# Mutating a nanobody against an ABM domain-containing protein

The target is an ABM domain-containing protein.

Target sequence: MAFAVVAQYQCAPADADTVRDALRKMRELVPSEPANLAYEAHEVVDRPGAFVLYECYTDRAGFEAHKVTDHFAELIRGTVFPLLKERTITMAETL

Starting nanobody: QVQLQESGGGLVQPGSSLRLSCAASGFTFDNPISAWVRQAPGKGPEWVSSILGEGSEIWYATSVKGRFSISRDNPSKTLYLQMNSLRPEDSAVYYCAREERRSPYESRFYRGQGTQVTVSS

In silico complex, binder last:
């Protein structure tokens, strides 16, 4: 079984370009992680500043390894998170 | 109620230094990430620097690396930004932003009202 993560980010519309650019860079870097199976970022239709991420890893340890990478630290923890109003995640095992 | 109060801005000449402060109160939950974000007139917000909880990890935007230094005093719950070698393009309202980690699954982020930094001759 694989380990899936659905993340929902909400920022102000004025911050959306910065968040989008950071997520595009993440999409280029995350596939280099040995345990990553998918990393897909989406802007929510008709909700400026809202983003949905689908991520999948070989197991939970793969997701924990993702969170300690240099690119996660720079792009997500350092760039995206300070611009958000709200963040939620859902963690699941694939069927 | 979460409250963030920035201070330390002002009008200075190029090459000067300023130290910004952000006092925090009212957090009920963990607040592992703190950051500075700035906004110049007519532009979108720009991330400046972030610091993880106890200061173990620190990040800077390329435009300020080597000139700005973020720090945190945990006893006073105060976030700092030391800004050296200021340039006209650093002129902006500077906001602190702090995460409240409400659960393993949910965070809220707060931003203060900002402090004005103006660099001009």
């Amino acid at each position: 079984m694989a380990f899936a993560v659905v993340a929902q980010y909400q920022c102000a519309p004025a911050d959306a370009d910065t968040v989008r650019d950071a997520l595009r860079k993440m999409r280029e870097l995350v596939p280099s992680e040995p345990a990553n199976l998918a990393y897909e970022a989406h802007e929510v239709v008709d909700r400026p500043g809202a983003f949905v991420l689908y991520e999948c890893y070989t197991d939970r340890a793969g997701f924990e390894a993702h969170k300690v990478t240099d690119h996660f630290a720079e792009l997500i923890r350092g760039t995206v998170f300070p611009l958000l109003k709200e963040r939620t995640i859902t963690m699941a095992e694939t069927l | 109620q979460v409250q963030l109060q920035e201070s330390g801005g002002g009008l200075v000449q190029p090459g000067s230094s300023l130290r910004l402060s952000c006092a925090a109160s009212g957090f009920t939950f963990d607040n592992p990430i703190s950051a500075w974000v700035r906004q110049a007139p007519g532009k979108g917000p720009e991330w400046v620097s972030s610091i993880l909880g106890e200061g173990s990890e620190i990040w800077y935007a390329t435009s300020v690396k080597g000139r700005f230094s973020i720090s945190r005093d945990n006893p006073s719950k105060t976030l700092y930004l030391q800004m050296n070698s200021l340039r006209p393009e650093d002129s902006a309202v500077y906001y602190c932003a702090r995460e409240e980690r409400r659960s393993p699954y949910e965070s809220r982020f707060y931003r203060g009202q900002g402090t004005q930094v103006t660099v001009s001759s």

Every structure and binding outcome here comes from prediction, and none has been measured.

## S56G

Can you tell me whether S56G, in the binder's CDR2, improves affinity? No, predicted affinity drops. Glycine removes a hydroxyl and frees the backbone, but neither the starting nanobody nor the mutant has a reliable pose on the target, so contacts offer no explanation.

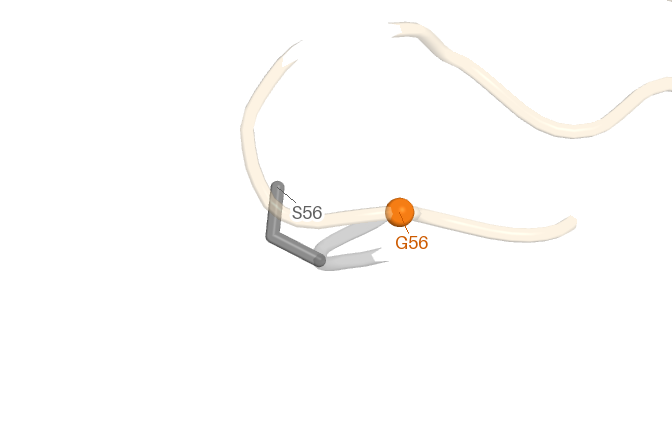
S56G, with no target residue near enough to draw; close-ups show old side chains in gray, new ones in orange and target residues in blue. Dashes in these pictures mark polar contacts in a single prediction; the text counts only contacts that most of the models share.

## E57M and S107E

Should we prioritize E57M in CDR2 with S107E in CDR3? No, predicted binding falls. One loop loses an acid and the other gains one, and the binder's placement remains uncertain.

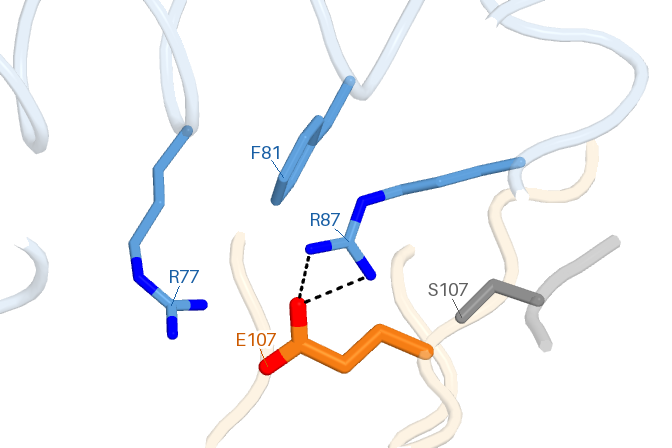
S107E with target R77, F81 and R87.

## I33M and S50L

How would you characterise I33M in CDR1 with S50L in CDR2? Modelled binding is impaired. A flexible methionine and a larger, oilier leucine bring no dependable interface, so we keep the parent sequence, meaning the best design so far.

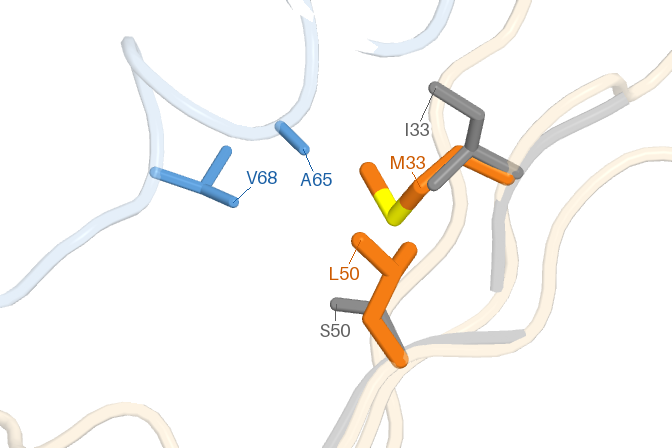
S50L and I33M with target A65 and V68, the parent overlaid on the mutant's pose.

## F109L

True or false: the CDR3 mutant F109L binds less tightly than the parent sequence? True, by prediction. Leucine stays hydrophobic but gives up the ring. That may matter, though neither pose is firm enough to show why.

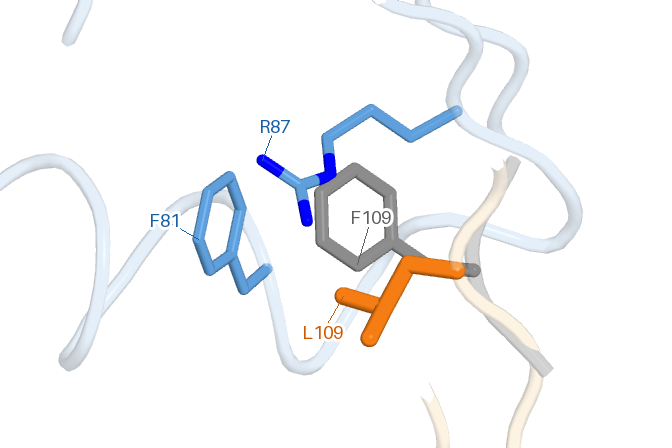
F109L with target F81 and R87, the parent overlaid on the mutant's pose.

## A97F and E99D

Do A97F and E99D together improve affinity? No, computed affinity drops. The start of CDR3 gains a bulky ring and a shorter acid, and without a settled pose we cannot assign the loss to either.

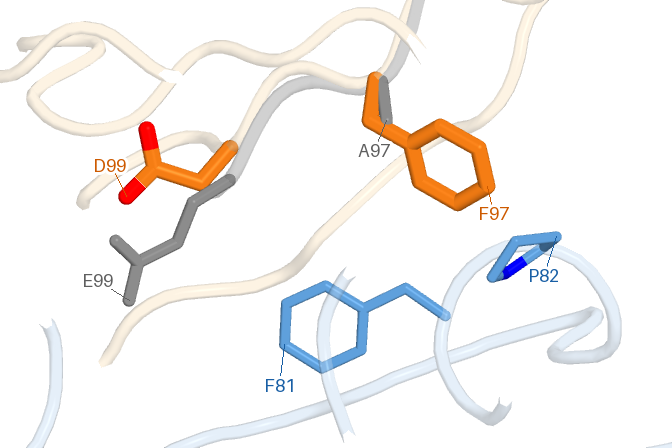
A97F and E99D with target F81 and P82, the parent overlaid on the mutant's pose.

## E57Y and S107N

Does E57Y with S107N deserve priority? No, binding is expected to fall. CDR2 trades a charge for an aromatic ring and CDR3 gains an amide, yet the binder still finds no definite site.

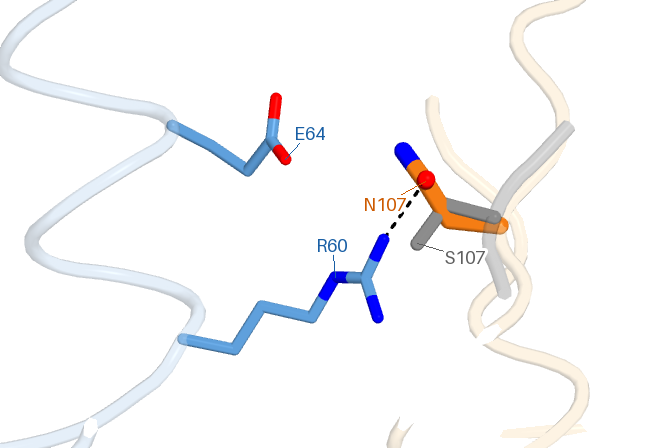
S107N with target R60 and E64, the parent overlaid on the mutant's pose.

## F109W

What is the binding outcome of F109W? Predicted binding is impaired. A larger ring in this CDR3 position loses to phenylalanine, as the smaller leucine does, again with no trustworthy contacts to consult.

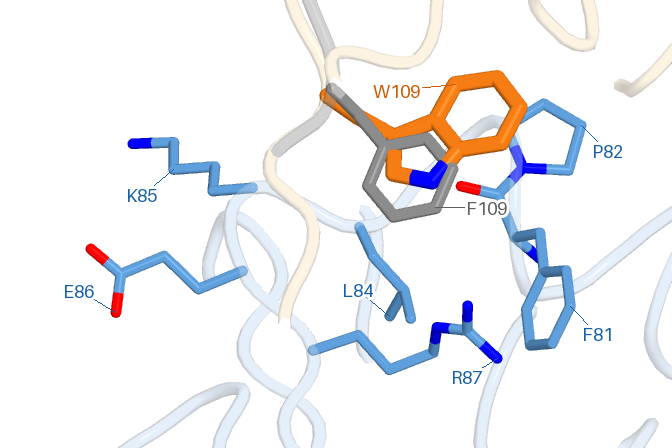
F109W with target F81, P82, L84, K85, E86 and R87.

## E106I and S107G

True or false: E106I with S107G weakens binding? True, the mutant is modelled to bind less tightly. CDR3 sheds a negative charge and gains flexibility, but where it sits remains unresolved.

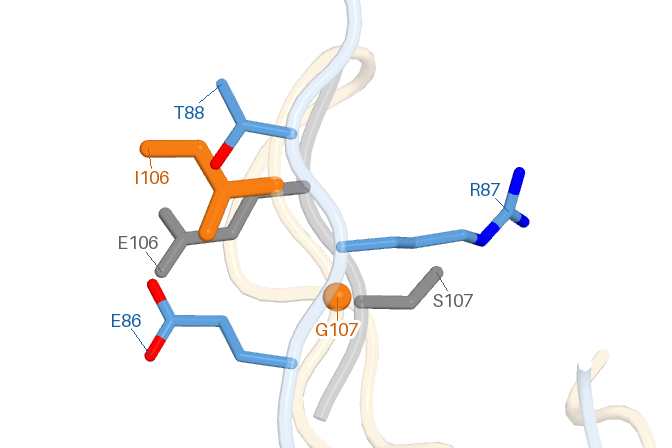
S107G and E106I with target E86, R87 and T88.

## S50G and Y105M

Would you say that S50G in CDR2 with Y105M in CDR3 improves affinity? No, predicted affinity drops. Both positions lose a hydroxyl and one loses a ring, with no credible pose to tell us which loss matters.

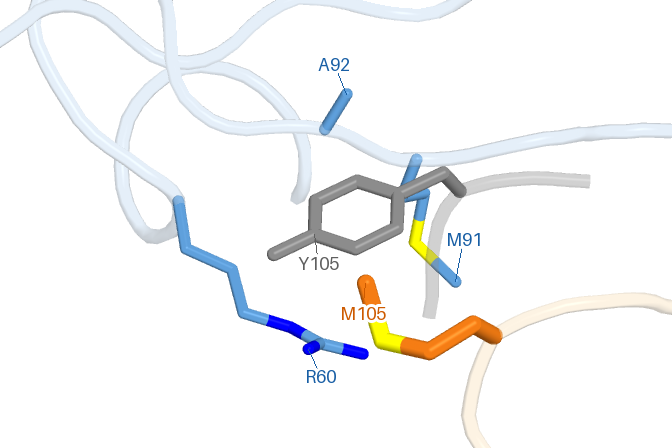
Y105M with target R60, M91 and A92, the parent overlaid on the mutant's pose.

## R108Q and F109V

Should R108Q with F109V move up our list? No, computed binding falls. CDR3 gives up a positive charge and an aromatic ring at once, and the docking stays doubtful. The parent sequence is still the starting nanobody.

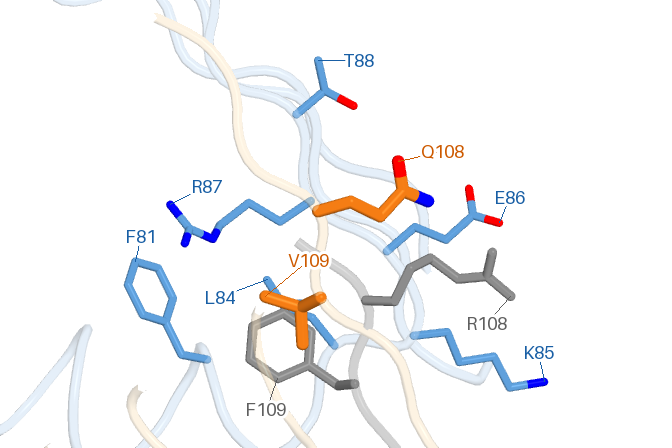
F109V and R108Q with target F81, L84, K85, E86, R87 and T88.

## I33L and S107F

How would you describe the effect of I33L in CDR1 with S107F in CDR3? Predicted binding improves, and both mutations enter the parent sequence.

We now have a pose worth reading. Binder L33 rests against target F81 and P82, a hydrophobic patch on a helix. Binder F107 lies against target R87, in a strand, and their backbones share a hydrogen bond. Leucine's branching may suit the patch, and the ring may cover part of the long arginine side chain, but this mutant cannot separate the two effects.

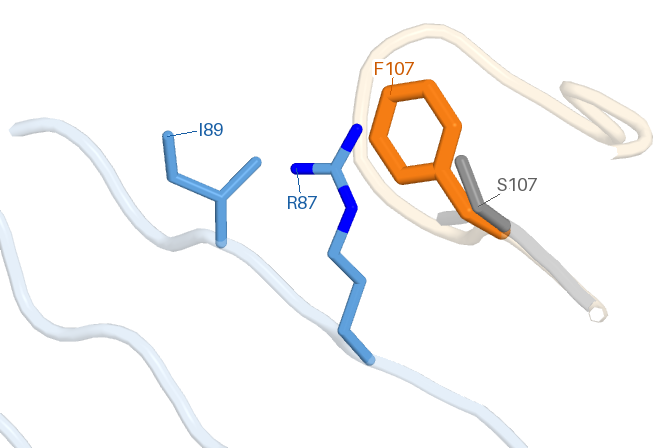
S107F with target R87 and I89.

## E106R

True or false: the CDR3 mutant E106R binds less tightly than the parent sequence? False, it is predicted to bind more tightly, and we keep it.

Binder E106 touches target T88. Arginine preserves that contact and also reaches target E86, forming a salt bridge. The likely lesson is charge complementarity: an acid near an acidic part of the target becomes a long, positive partner.

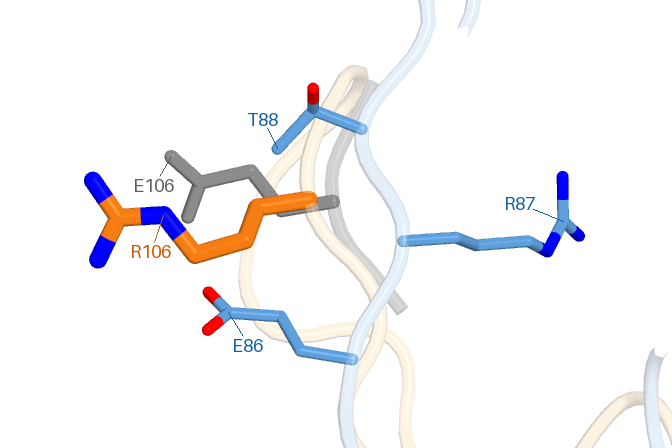
E106R with target E86, R87 and T88.

## F107V

Can you tell me whether F107V improves affinity? No, modelled affinity drops, and F107 stays.

Valine keeps both the backbone hydrogen bond and the packing with target R87, while binder R108 gains contact with target E86. These contacts do not explain the loss. Perhaps a side chain that branches beside the backbone fits this part of CDR3 less well.

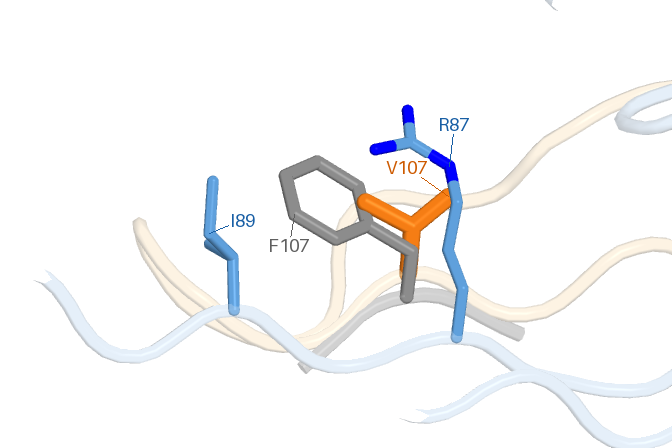
F107V with target R87 and I89.

## S50I, S56G and R102L

Should we prioritize S50I and S56G in CDR2 combined with R102L in CDR3? Yes, predicted binding rises, and all three are carried forward.

Binder S50 only grazes target R77, G78 and P82, whereas I50 settles against R77. Binder positions 56 and 102 make no lasting target contact before or after. Elsewhere, binder V37 gains contact with target P82, binder W47 with target E74, and binder L52 with target R77. In exchange, binder L33 leaves target F81, binder W59 leaves target R77, and W47 loses its hydrogen bond to the backbone of target G78.

The bulkier isoleucine may shift how the binder sits on the helix, but no single mutation can claim the gain.

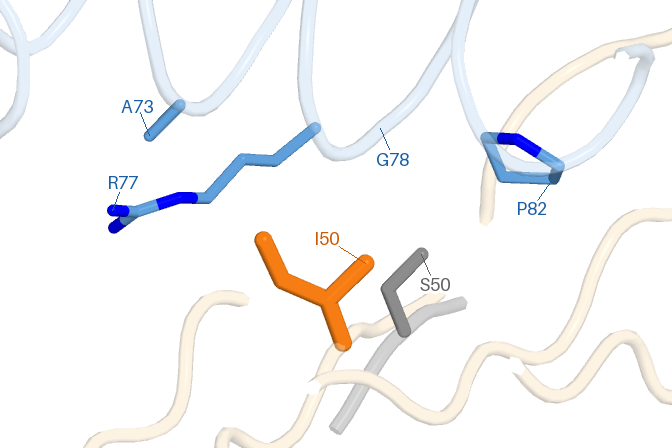
S50I with target A73, R77, G78 and P82.

## L52G and F107Y

How would you characterise L52G in CDR2 with F107Y in CDR3? Predicted binding is severely impaired, and neither mutation is kept.

Binder L52 leans on target R77, and glycine loses that contact. Binder Y107 keeps the same backbone bond and packing with target R87 as phenylalanine. Suspicion therefore falls on the lost leucine or a looser CDR2, although the added hydroxyl cannot be cleared.

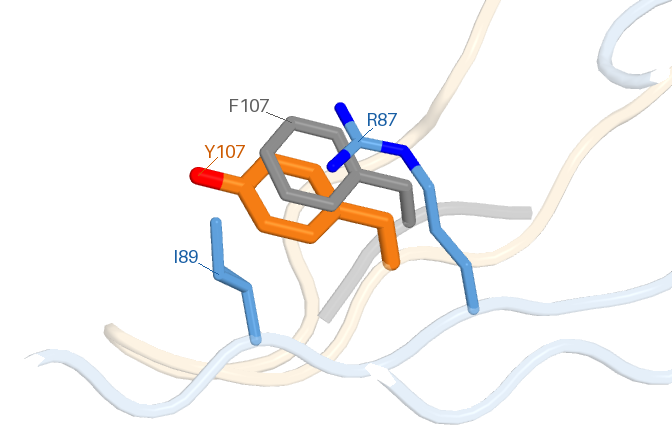
F107Y with target R87 and I89.

## I50S and F107S

True or false: I50S with F107S, restoring both starting serines, weakens binding? False, computed binding is tighter, and this becomes the parent sequence.

Binder S107 gives up packing against target R87 but keeps the backbone hydrogen bond, which needs no ring. Binder S50 merely brushes target R77 and G78. Earlier interactions return: binder L33 meets target F81, binder W59 meets target R77, and binder W47 bonds to the backbone of target G78. Meanwhile W47 leaves target E74, binder L52 leaves target R77, and binder E99 loses a salt bridge with target R87.

The smaller side chains may allow a better overall seating in this background, though their effects are not separated. A mutation that arrives in a successful group need not be what makes that group succeed.

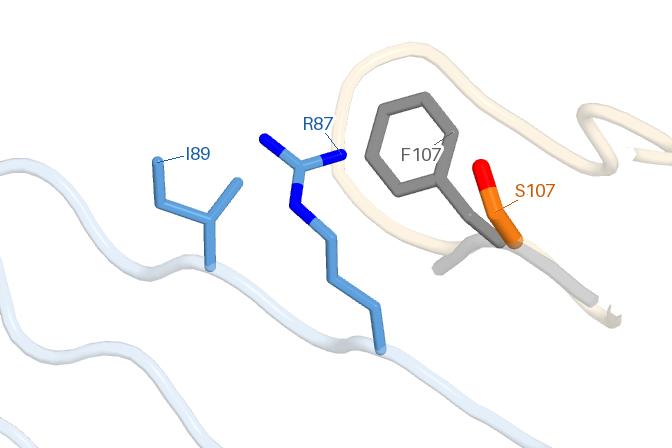
F107S with target R87 and I89.

## F109K

Does F109K in CDR3 improve affinity? No, predicted affinity drops sharply, and the parent sequence stands.

Binder F109 nestles against target F81, L84, K85, E86 and R87, and its backbone hydrogen-bonds to that of K85. With lysine, the binder no longer has a reliable pose. The ring probably anchors CDR3 where helix meets strand, and a flexible, charged chain would be a poor partner for the hydrophobic side chains there.

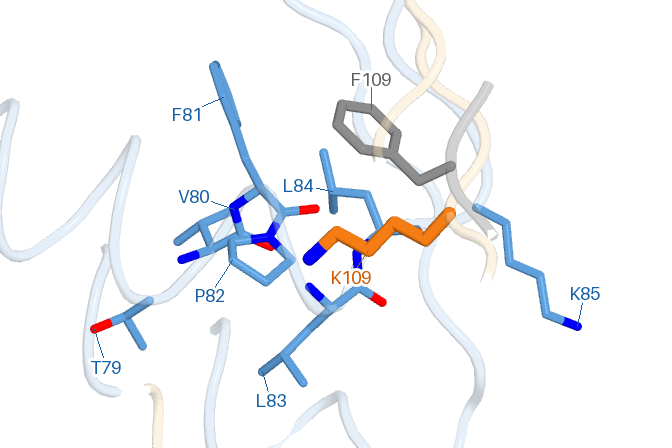
F109K laid onto the parent's pose, with target T79, V80, F81, P82, L83, L84 and K85.

## I58K

Should we prioritize I58K in CDR2? There is no particular reason to, since predicted binding is about the same, and we keep I58. Neither side chain holds a contact with the target, which may be why a new charge is tolerated here.

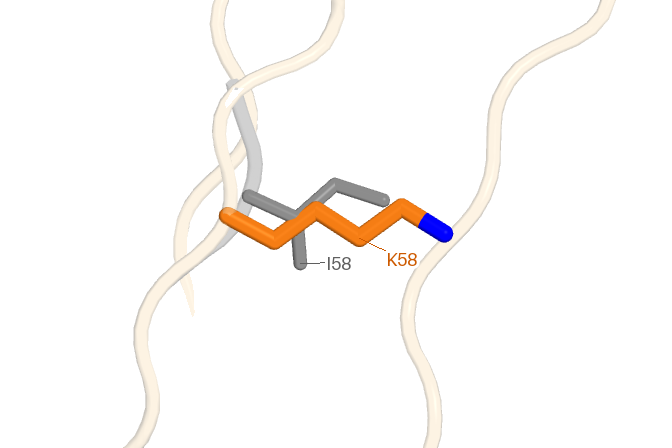
I58K, with no target residue near enough to draw.

## What the predictions favor

The best design overall carries I33L, S56G, R102L and E106R. It is predicted to bind far better than the starting nanobody, with moderate confidence in its interface.

Final sequence: QVQLQESGGGLVQPGSSLRLSCAASGFTFDNPLSAWVRQAPGKGPEWVSSILGEGGEIWYATSVKGRFSISRDNPSKTLYLQMNSLRPEDSAVYYCAREERLSPYRSRFYRGQGTQVTVSS

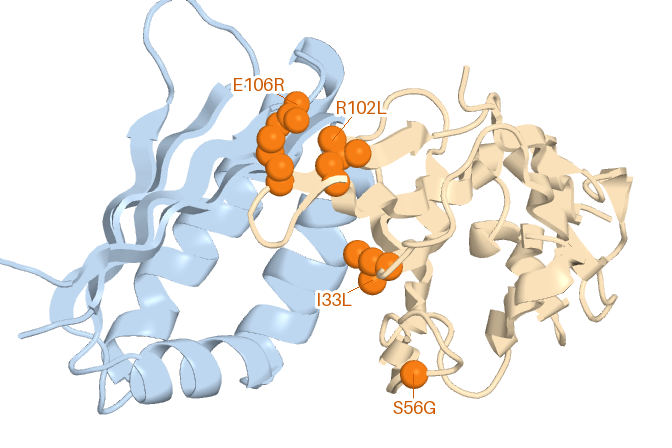
The final complex, with the target pale blue, the binder pale orange and side chains that differ from the start as orange spheres.

What, then, does this target want? The predictions favor a CDR3 that runs along its strand, with binder Y105, S107 and F109 making backbone hydrogen bonds to target I89, R87 and K85, respectively. Aromatic rings flank this stretch: Y105 covers target I89 and M91, and F109 sits by target F81 and L84. Between them, serine suffices at binder position 107, and positive side chains suit 106 and 108, where both arginines pair with target E86. E106R is the only gain traced to a single mutation.

On the helices, the modelled interface is mostly hydrophobic. Binder L33 meets target F81, binder A35, V37 and A97 gather around target P82, and binder P45 touches target T18 and L83. Binder W47 lies on target G78 and bonds to its backbone, while binder W59 covers target A73 and R77. Binder R111 adds a salt bridge to target D15.

The predictions argue most clearly against replacing binder F109: lysine costs a great deal, and leucine and tryptophan both fare worse in the starting background. They also disfavor glutamate at 106, valine at 107, and L52G combined with F107Y.